The starting design is a helical minibinder of 74 residues that lays its fourth helix across the C-terminal domain of a GreA/GreB transcription elongation factor from Bdellovibrionota. All structures and effects on binding described here come from computation, and none has been measured in a laboratory.

Target sequence: MDDHIILVTKKDLLRISHVLSFQGSDEFESLELELDRAKVLENDCVPADLVTMNSKFQFLNLQDDKEMTISLVYPSDSNFAEGKISVLAPLGSALLGLRVGQSINWMFPDGQTKTLKITRMLYQPEESEDWHL

Starting binder sequence: GEEEEEEEEKLFLKLLEAFANNPSKESFEIVEKIAKSKKKQKRMLKFWEKYKDDPIIELLFLSFFAFVNRLKRR

The two are predicted to dock like this:
């Protein structure tokens, strides 16, 4: 129940909702539902370790100990080869609103579970006061 | 079959790149068909095992697996 409630900034909620309004597809219903249930944060209440739009962070795949660095971005800024992952992509949607130390688990078709843990926040626009992002 | 695998792997990669960068209704439908097929899932896992040390390919598959896991929650 509570594992579906993410934290989101008011700014990001409005901007993601705006982007979603142009998609014209129910394929993003899961993200829309997640945002509808989200706890909305004011600017002065944003934890420094929260995954927000345009943040850059590291996560660890616990099964193979591989660490990856990505930025969570809007679709127009997407560049998978540079690690800029769209919030509309399933990976990006799953990472939005997590904090350092939190994990997500996926069950693979072969029955194995893969666990991704947020390990480090490298850049967060809110912490850096980059309000134009 | 077992010989056209390189061509199929290139198509999977292009599909996953499009899906990870800017998913569309069409790409969701194609990926969903792959995710619901045991035969195609087995092919994707073999592809994953072959190339999982490449961090770009690993990230692409993580996006695919995030989607597959979402479907199972229904």
């Amino acid at each position: 129940m509570d594992d579906h409630i993410i934290l989101v900034t008011k700014k990001d909620l409005l901007r993601i909702s705006h982007v979603l309004s142009f998609q014209g597809s129910d394929e993003f219903e899961s993200l829309e539902l997640e945002l509808d249930r989200a706890k909305v944060l004011e600017n002065d209440c944003v934890p420094a370790d929260l995954v927000t739009m345009n943040s850059k962070f590291q996560f660890l795949n616990l099964q193979d100990d591989k660490e990856m660095t990505i930025s969570l971005v809007y679709p127009s800024d997407s560049n998978f080869a540079e690690g800029k992952i769209s919030v509309l992509a399933p990976l990006g949607s799953a990472l939005l609103g997590l904090r350092v130390g939190q994990s997500i688990n996926w069950m693979f078709p072969d029955g194995q579970t893969k666990t991704l843990k947020i390990t480090r926040m490298l850049y967060q626009p809110e912490e850096s006061e980059d309000w134009h992002l | 079959g077992e010989e056209e695998e390189e061509e199929e792997e290139k198509l999977f990669l292009k599909l996953l790149e499009a899906f990870a960068n800017n998913p569309s209704k069409e790409s969701f439908e194609i990926v969903e068909k792959i995710a619901k097929s045991k035969k195609k899932q087995k092919r994707m896992l073999k592809f994953w095992e072959k190339y999982k040390d490449d961090p770009i390919i690993e990230l692409l598959f993580l996006s695919f697996f995030a989607f597959v896991n979402r479907l199972k929650r229904r």

Along that helix, the binder's Leu59, Leu62, Phe65 and Ala66 cover a hydrophobic surface that includes the target's Phe59, Met68, Phe80, Pro90, Trp106 and Phe108. From the first helix, binder Asn21 hydrogen bonds to target Ser78 and the backbone of Phe80. The second helix lies by target Glu27 and Phe28, and the third by the stretch from target Phe108 to Asp110. Each variant is built on the best design so far, the incumbent, and compared with it.

The first variant changes leucine 59 to isoleucine, in the binder's fourth helix, and predicted binding is essentially unchanged. Leucine rests against target Phe59, Met68, Ile70 and Phe80, whereas isoleucine keeps Phe80 and trades the others for Ile85. This greasy patch seems to accept either shape. The starting design remains the incumbent.

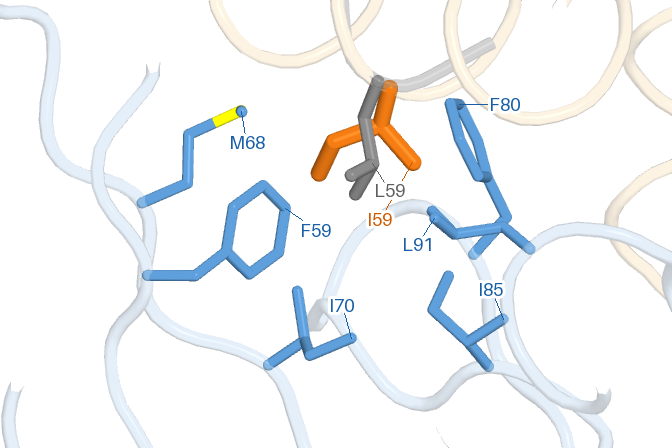
Leucine 59 to isoleucine near target Phe59, Met68, Phe80 and Ile85, with the old side chain in gray, the new one in orange and target residues in blue. These views use one predicted model apiece and draw its polar contacts as dashes; the discussion ignores those that don't recur across predictions.

Mutating the neighboring glutamate 58 to tyrosine is predicted to improve binding. The glutamate forms a salt bridge with target Lys66, but also holds its negative charge close to target Asp64. Tyrosine keeps the hydrogen bond to target Asn61 and the contact with Met68, hydrogen bonds to Asp64, and lays its ring against Asp64 and Lys66. Replacing a repulsion with a hydrogen bond and broader packing probably outweighs the lost salt bridge. Nearby, binder Ser63 gains a hydrogen bond to the backbone of target Leu91. This variant becomes the incumbent.

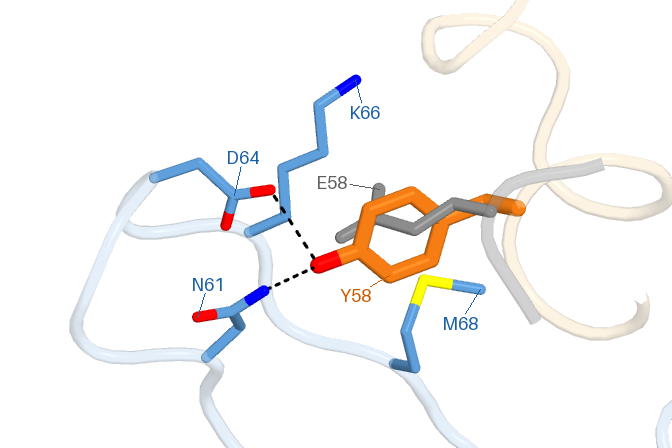
Glutamate 58 to tyrosine, with target Asn61, Asp64, Lys66 and Met68.

With alanine 66 changed to tyrosine, further along the same helix, predicted affinity rises sharply. Alanine offers only a methyl group to target Pro90 and Trp106. Tyrosine touches both and extends to Ala94, which suggests that it fills space the alanine leaves empty. Elsewhere, binder Asn21 gains a hydrogen bond to the backbone of target Asn79. Tyr66 is carried forward along with Tyr58.

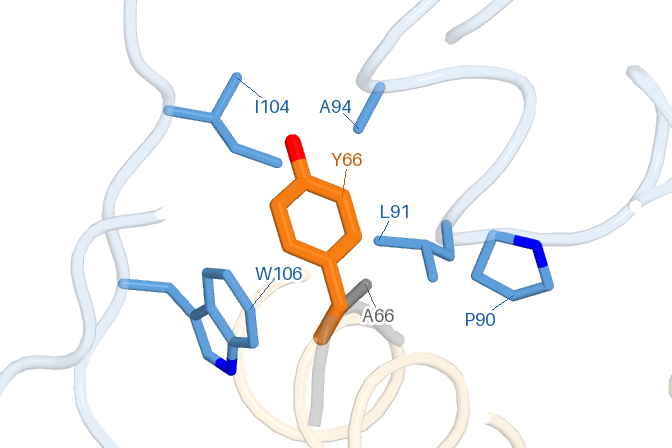
Alanine 66 to tyrosine, with target Pro90, Ala94 and Trp106.

Combining leucine 45 to methionine with lysine 72 to arginine leaves the modelled interaction about as strong as before. In the binder's third helix, methionine adds target Phe108 to the leucine's contacts with Pro109 and Asp110. Position 72, late in the fourth helix, only grazes the target as either lysine or arginine. Both swaps preserve the character of the side chain, which may be why little changes. Neither is kept.

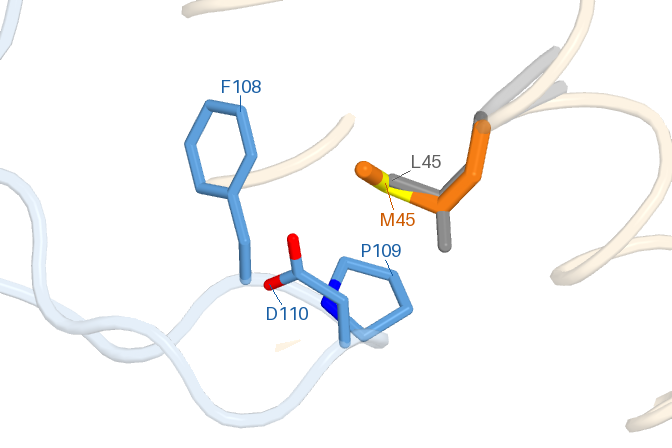
Leucine 45 to methionine, with target Phe108, Pro109 and Asp110.

The next variant pairs serine 63 to glycine with tyrosine 66 to histidine, and the modelled interaction gets weaker. Serine packs against target Phe80 and Leu91 and hydrogen bonds to the Leu91 backbone, while glycine loses that bond and hardly reaches the surface. Histidine, smaller and more polar than tyrosine, keeps target Ala94 and Trp106 but lets go of Pro90. Either loss could matter, as could glycine's tendency to loosen a helix, and the pair cannot separate them. The incumbent stays.

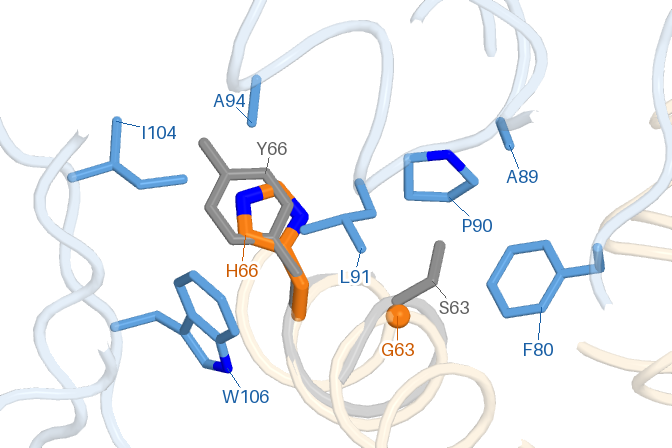
Serine 63 to glycine and tyrosine 66 to histidine, with target Phe80, Pro90, Leu91, Ala94 and Trp106.

Changing proline 55 to glutamate, near the start of the fourth helix, makes no appreciable difference to predicted affinity. Both side chains lean on target Met68, and the new carboxylate finds no partner on the target. The mutation is set aside.

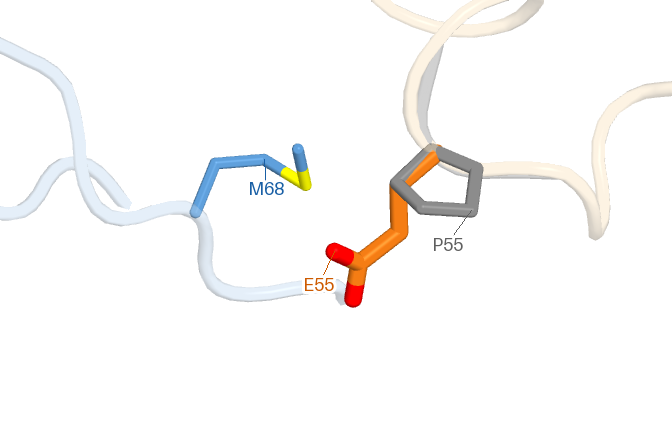
Proline 55 to glutamate, beside target Met68.

Tyrosine 66 to phenylalanine is expected to reduce affinity greatly. Only a hydroxyl is removed, and the ring keeps target Pro90, Ala94 and Trp106 while adding Leu91, Ile104 and Leu116. The tyrosine shows no hydrogen bond to the target either, so these local contacts do not explain the drop. Further away, binder Asn21 loses its packing against target Ser78 and its bond to the Asn79 backbone, and binder Gln41 leaves target Pro109, which may mean that the whole binder sits a little differently. Tyr66 is retained.

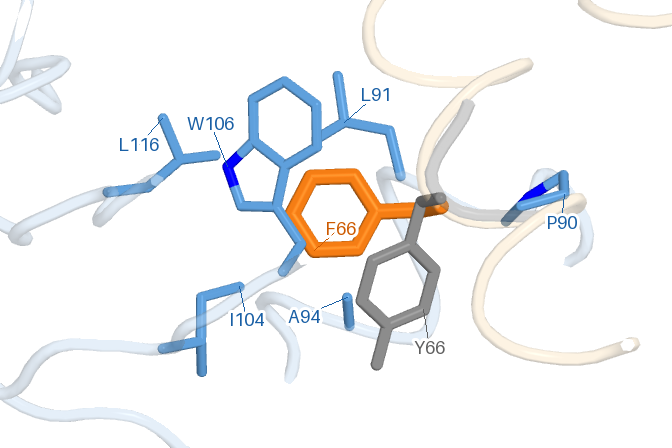
Tyrosine 66 to phenylalanine, with target Pro90, Leu91, Ala94, Ile104, Trp106 and Leu116.

When tryptophan 48 to tyrosine is combined with serine 63 to asparagine, the modelled interaction gets stronger. In the third helix, the smaller aromatic ring still lies against target Phe108. Asparagine preserves the serine's contacts with target Phe80 and Leu91, including the backbone hydrogen bond, and also reaches Pro90. A slightly longer polar side chain plausibly suits a spot where a backbone group lies among hydrophobic residues, but the gain belongs to the pair and cannot be assigned to either mutation. Both enter the incumbent.

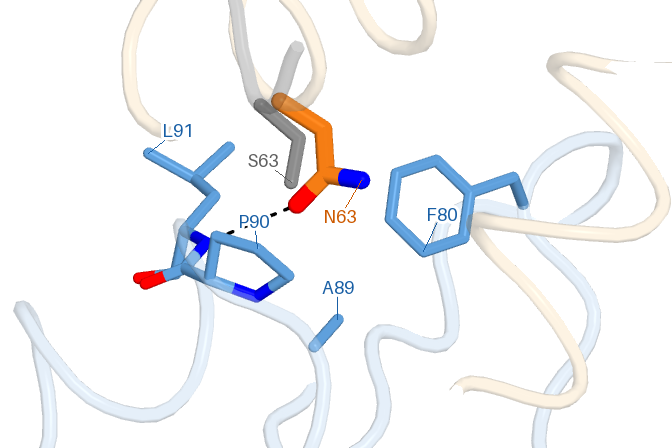
Serine 63 to asparagine, with target Phe80, Pro90 and Leu91.

Predicted affinity falls steeply for a variant carrying asparagine 21 to glutamine and phenylalanine 65 to isoleucine. At the end of the first helix, asparagine hydrogen bonds to target Ser78 and to the backbone of Asn79 and Phe80. The longer glutamine loses the Phe80 bond and shifts its packing from Ser78 to Asn79. In the fourth helix, isoleucine keeps target Phe108 and Pro109 and adds Trp106, but lacks the flat aromatic face of phenylalanine. A disturbed hydrogen-bond network, the missing ring or both could be responsible. The incumbent is unchanged.

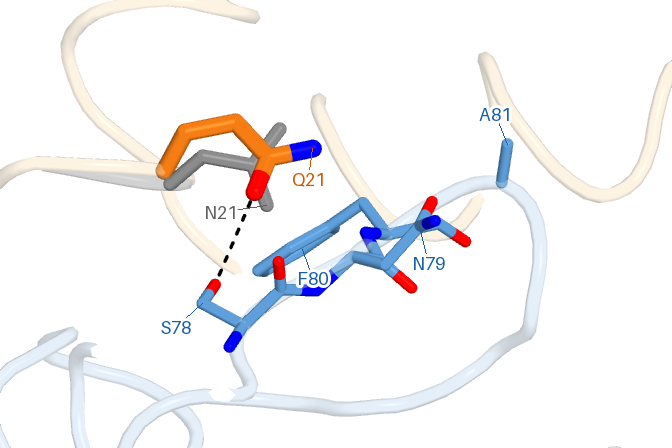
Asparagine 21 to glutamine, with target Ser78, Asn79 and Phe80.

Isoleucine 56 to lysine, early in the fourth helix, leaves predicted binding where it was. Either residue touches only target Ala81, a modest contact that the hydrocarbon stem of lysine can apparently supply too. Binder Tyr48 gains a hydrogen bond to target Asp64, while a few packing contacts elsewhere lapse. Ile56 stays.

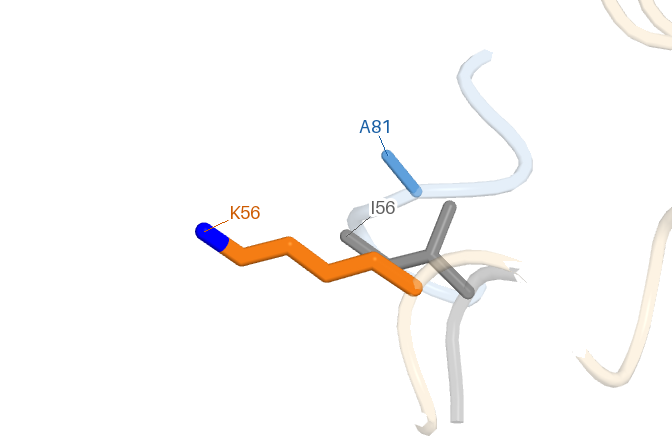
Isoleucine 56 to lysine, beside target Ala81.

Leucine 59 to isoleucine, now made on the current incumbent, again has no clear effect on predicted affinity. Isoleucine holds on to target Phe59 and Phe80, gives up Met68, Ile70 and Ile85, and picks up Leu91. As before, a hydrophobic residue of the same size seems able to find alternative partners here. Leucine is kept.

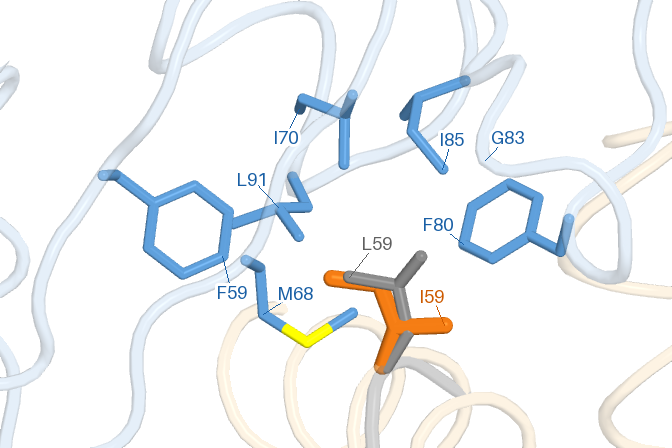
Leucine 59 to isoleucine, with target Phe59, Met68, Ile70, Phe80, Ile85 and Leu91.

Together, asparagine 63 to leucine and tyrosine 66 to phenylalanine are predicted to impair binding. Leucine still meets target Phe80 and Pro90, but its side chain cannot hydrogen bond, and both the bond and the packing to Leu91 disappear. Phenylalanine adds Leu91 to the tyrosine's contacts. Since phenylalanine alone lowers predicted affinity on an earlier incumbent, this result does not show what the leucine costs, if anything. Neither mutation is adopted.

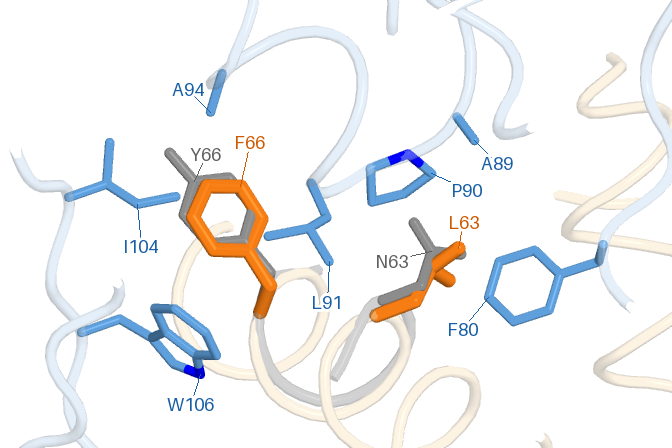
Asparagine 63 to leucine and tyrosine 66 to phenylalanine, with target Phe80, Pro90, Leu91, Ala94 and Trp106.

For isoleucine 56 to lysine together with tyrosine 66 to leucine, predicted binding is about the same as the incumbent's. Lysine again rests on target Ala81, and leucine covers target Pro90 and Trp106 without reaching Ala94. Binder Arg70 exchanges its salt bridge and backbone hydrogen bond with target Glu27 for packing on Pro90 and a hydrogen bond to Ser93, so losses and gains may offset each other. The incumbent stands.

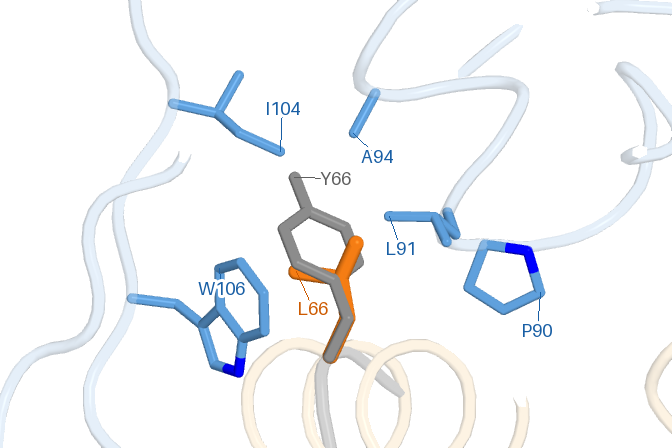
Tyrosine 66 to leucine, with target Pro90, Ala94 and Trp106.

Predicted affinity holds steady when tyrosine 48 is changed to phenylalanine. Both rings lie against target Phe108, so the hydroxyl at this position appears dispensable. With nothing gained, Tyr48 remains.

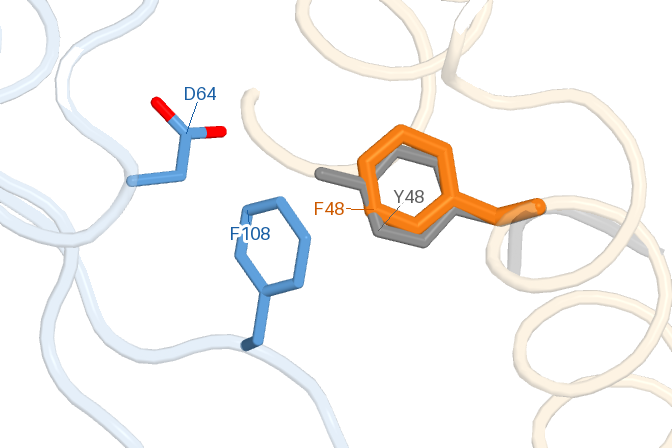
Tyrosine 48 to phenylalanine, with target Asp64 and Phe108.

A variant with asparagine 21 to histidine and leucine 59 to alanine shows reduced predicted binding. Histidine keeps a hydrogen bond to target Ser78 but loses those to the backbone of Asn79 and Phe80. Alanine still touches target Met68 and Phe80, yet is too short for Phe59, Ile70 and Ile85. Both the polar network and the hydrophobic packing are thinned, and their shares of the loss are unknown. The variant is dropped.

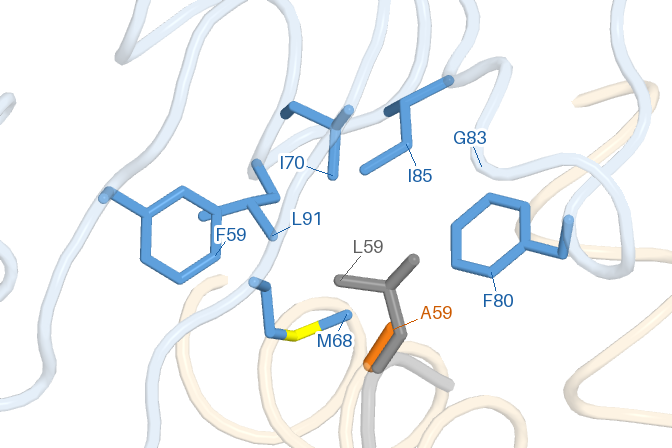
Leucine 59 to alanine, with target Phe59, Met68, Ile70, Phe80 and Ile85.

Tyrosine 66 to leucine, made by itself, leaves predicted binding effectively unchanged. Leucine keeps target Pro90 and Trp106 and trades Ala94 for Leu91. Neither an aromatic ring nor a hydroxyl therefore seems essential here, at least on this incumbent. Covering Pro90 and Trp106 with more than a methyl group may be what helps, though that cannot be the whole story, because phenylalanine does so too and fares poorly. Tyr66 stays.

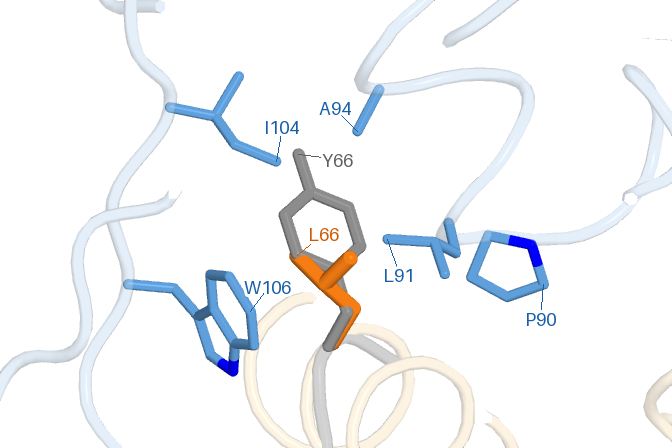
Tyrosine 66 to leucine, with target Pro90, Leu91, Ala94 and Trp106.

The best design overall carries tryptophan 48 to tyrosine, glutamate 58 to tyrosine, serine 63 to asparagine and alanine 66 to tyrosine. It is predicted to bind far more strongly than the starting design, and its interface is modelled with confidence.

Final binder sequence: GEEEEEEEEKLFLKLLEAFANNPSKESFEIVEKIAKSKKKQKRMLKFYEKYKDDPIIYLLFLNFFYFVNRLKRR

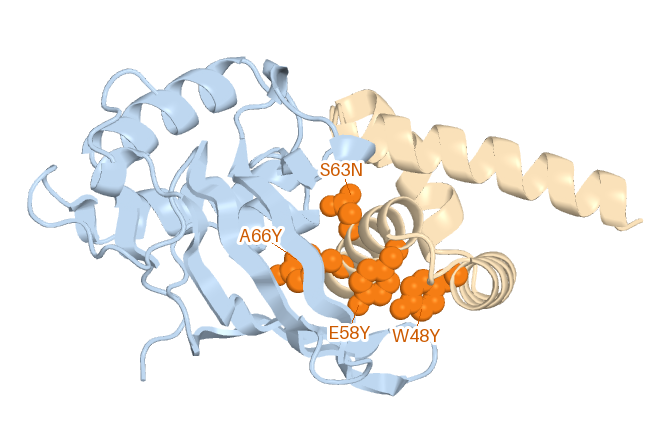
The whole final complex, with the target in pale blue, the binder in pale orange and the side chains that differ from the start as orange spheres.

Against this target, the predictions favor a helix that covers the hydrophobic surface while satisfying the polar groups around it. Binder position 66 gives the largest single predicted gain, with tyrosine against target Pro90 and Trp106, and leucine serves about as well. At position 58, they favor neutral, hydrogen-bonding tyrosine over glutamate beside target Asp64. Position 59 takes leucine or isoleucine against the patch around target Phe80, and position 48 takes tyrosine or phenylalanine against target Phe108. On the evidence of paired mutations only, they also favor asparagine at 63 to bond with the target's Leu91 backbone, asparagine at 21 for the stretch from target Ser78 to Phe80, and phenylalanine at 65. The substitutions tried at binder positions 45, 55, 56 and 72 make little predicted difference.

The clearest things to avoid are alanine or phenylalanine at binder position 66 and glutamate at 58. Glutamine or histidine at 21, alanine at 59, glycine or leucine at 63, isoleucine at 65 and histidine at 66 are suspect, though each appears only alongside another mutation. Extra hydrophobic contacts do not by themselves ensure stronger predicted binding.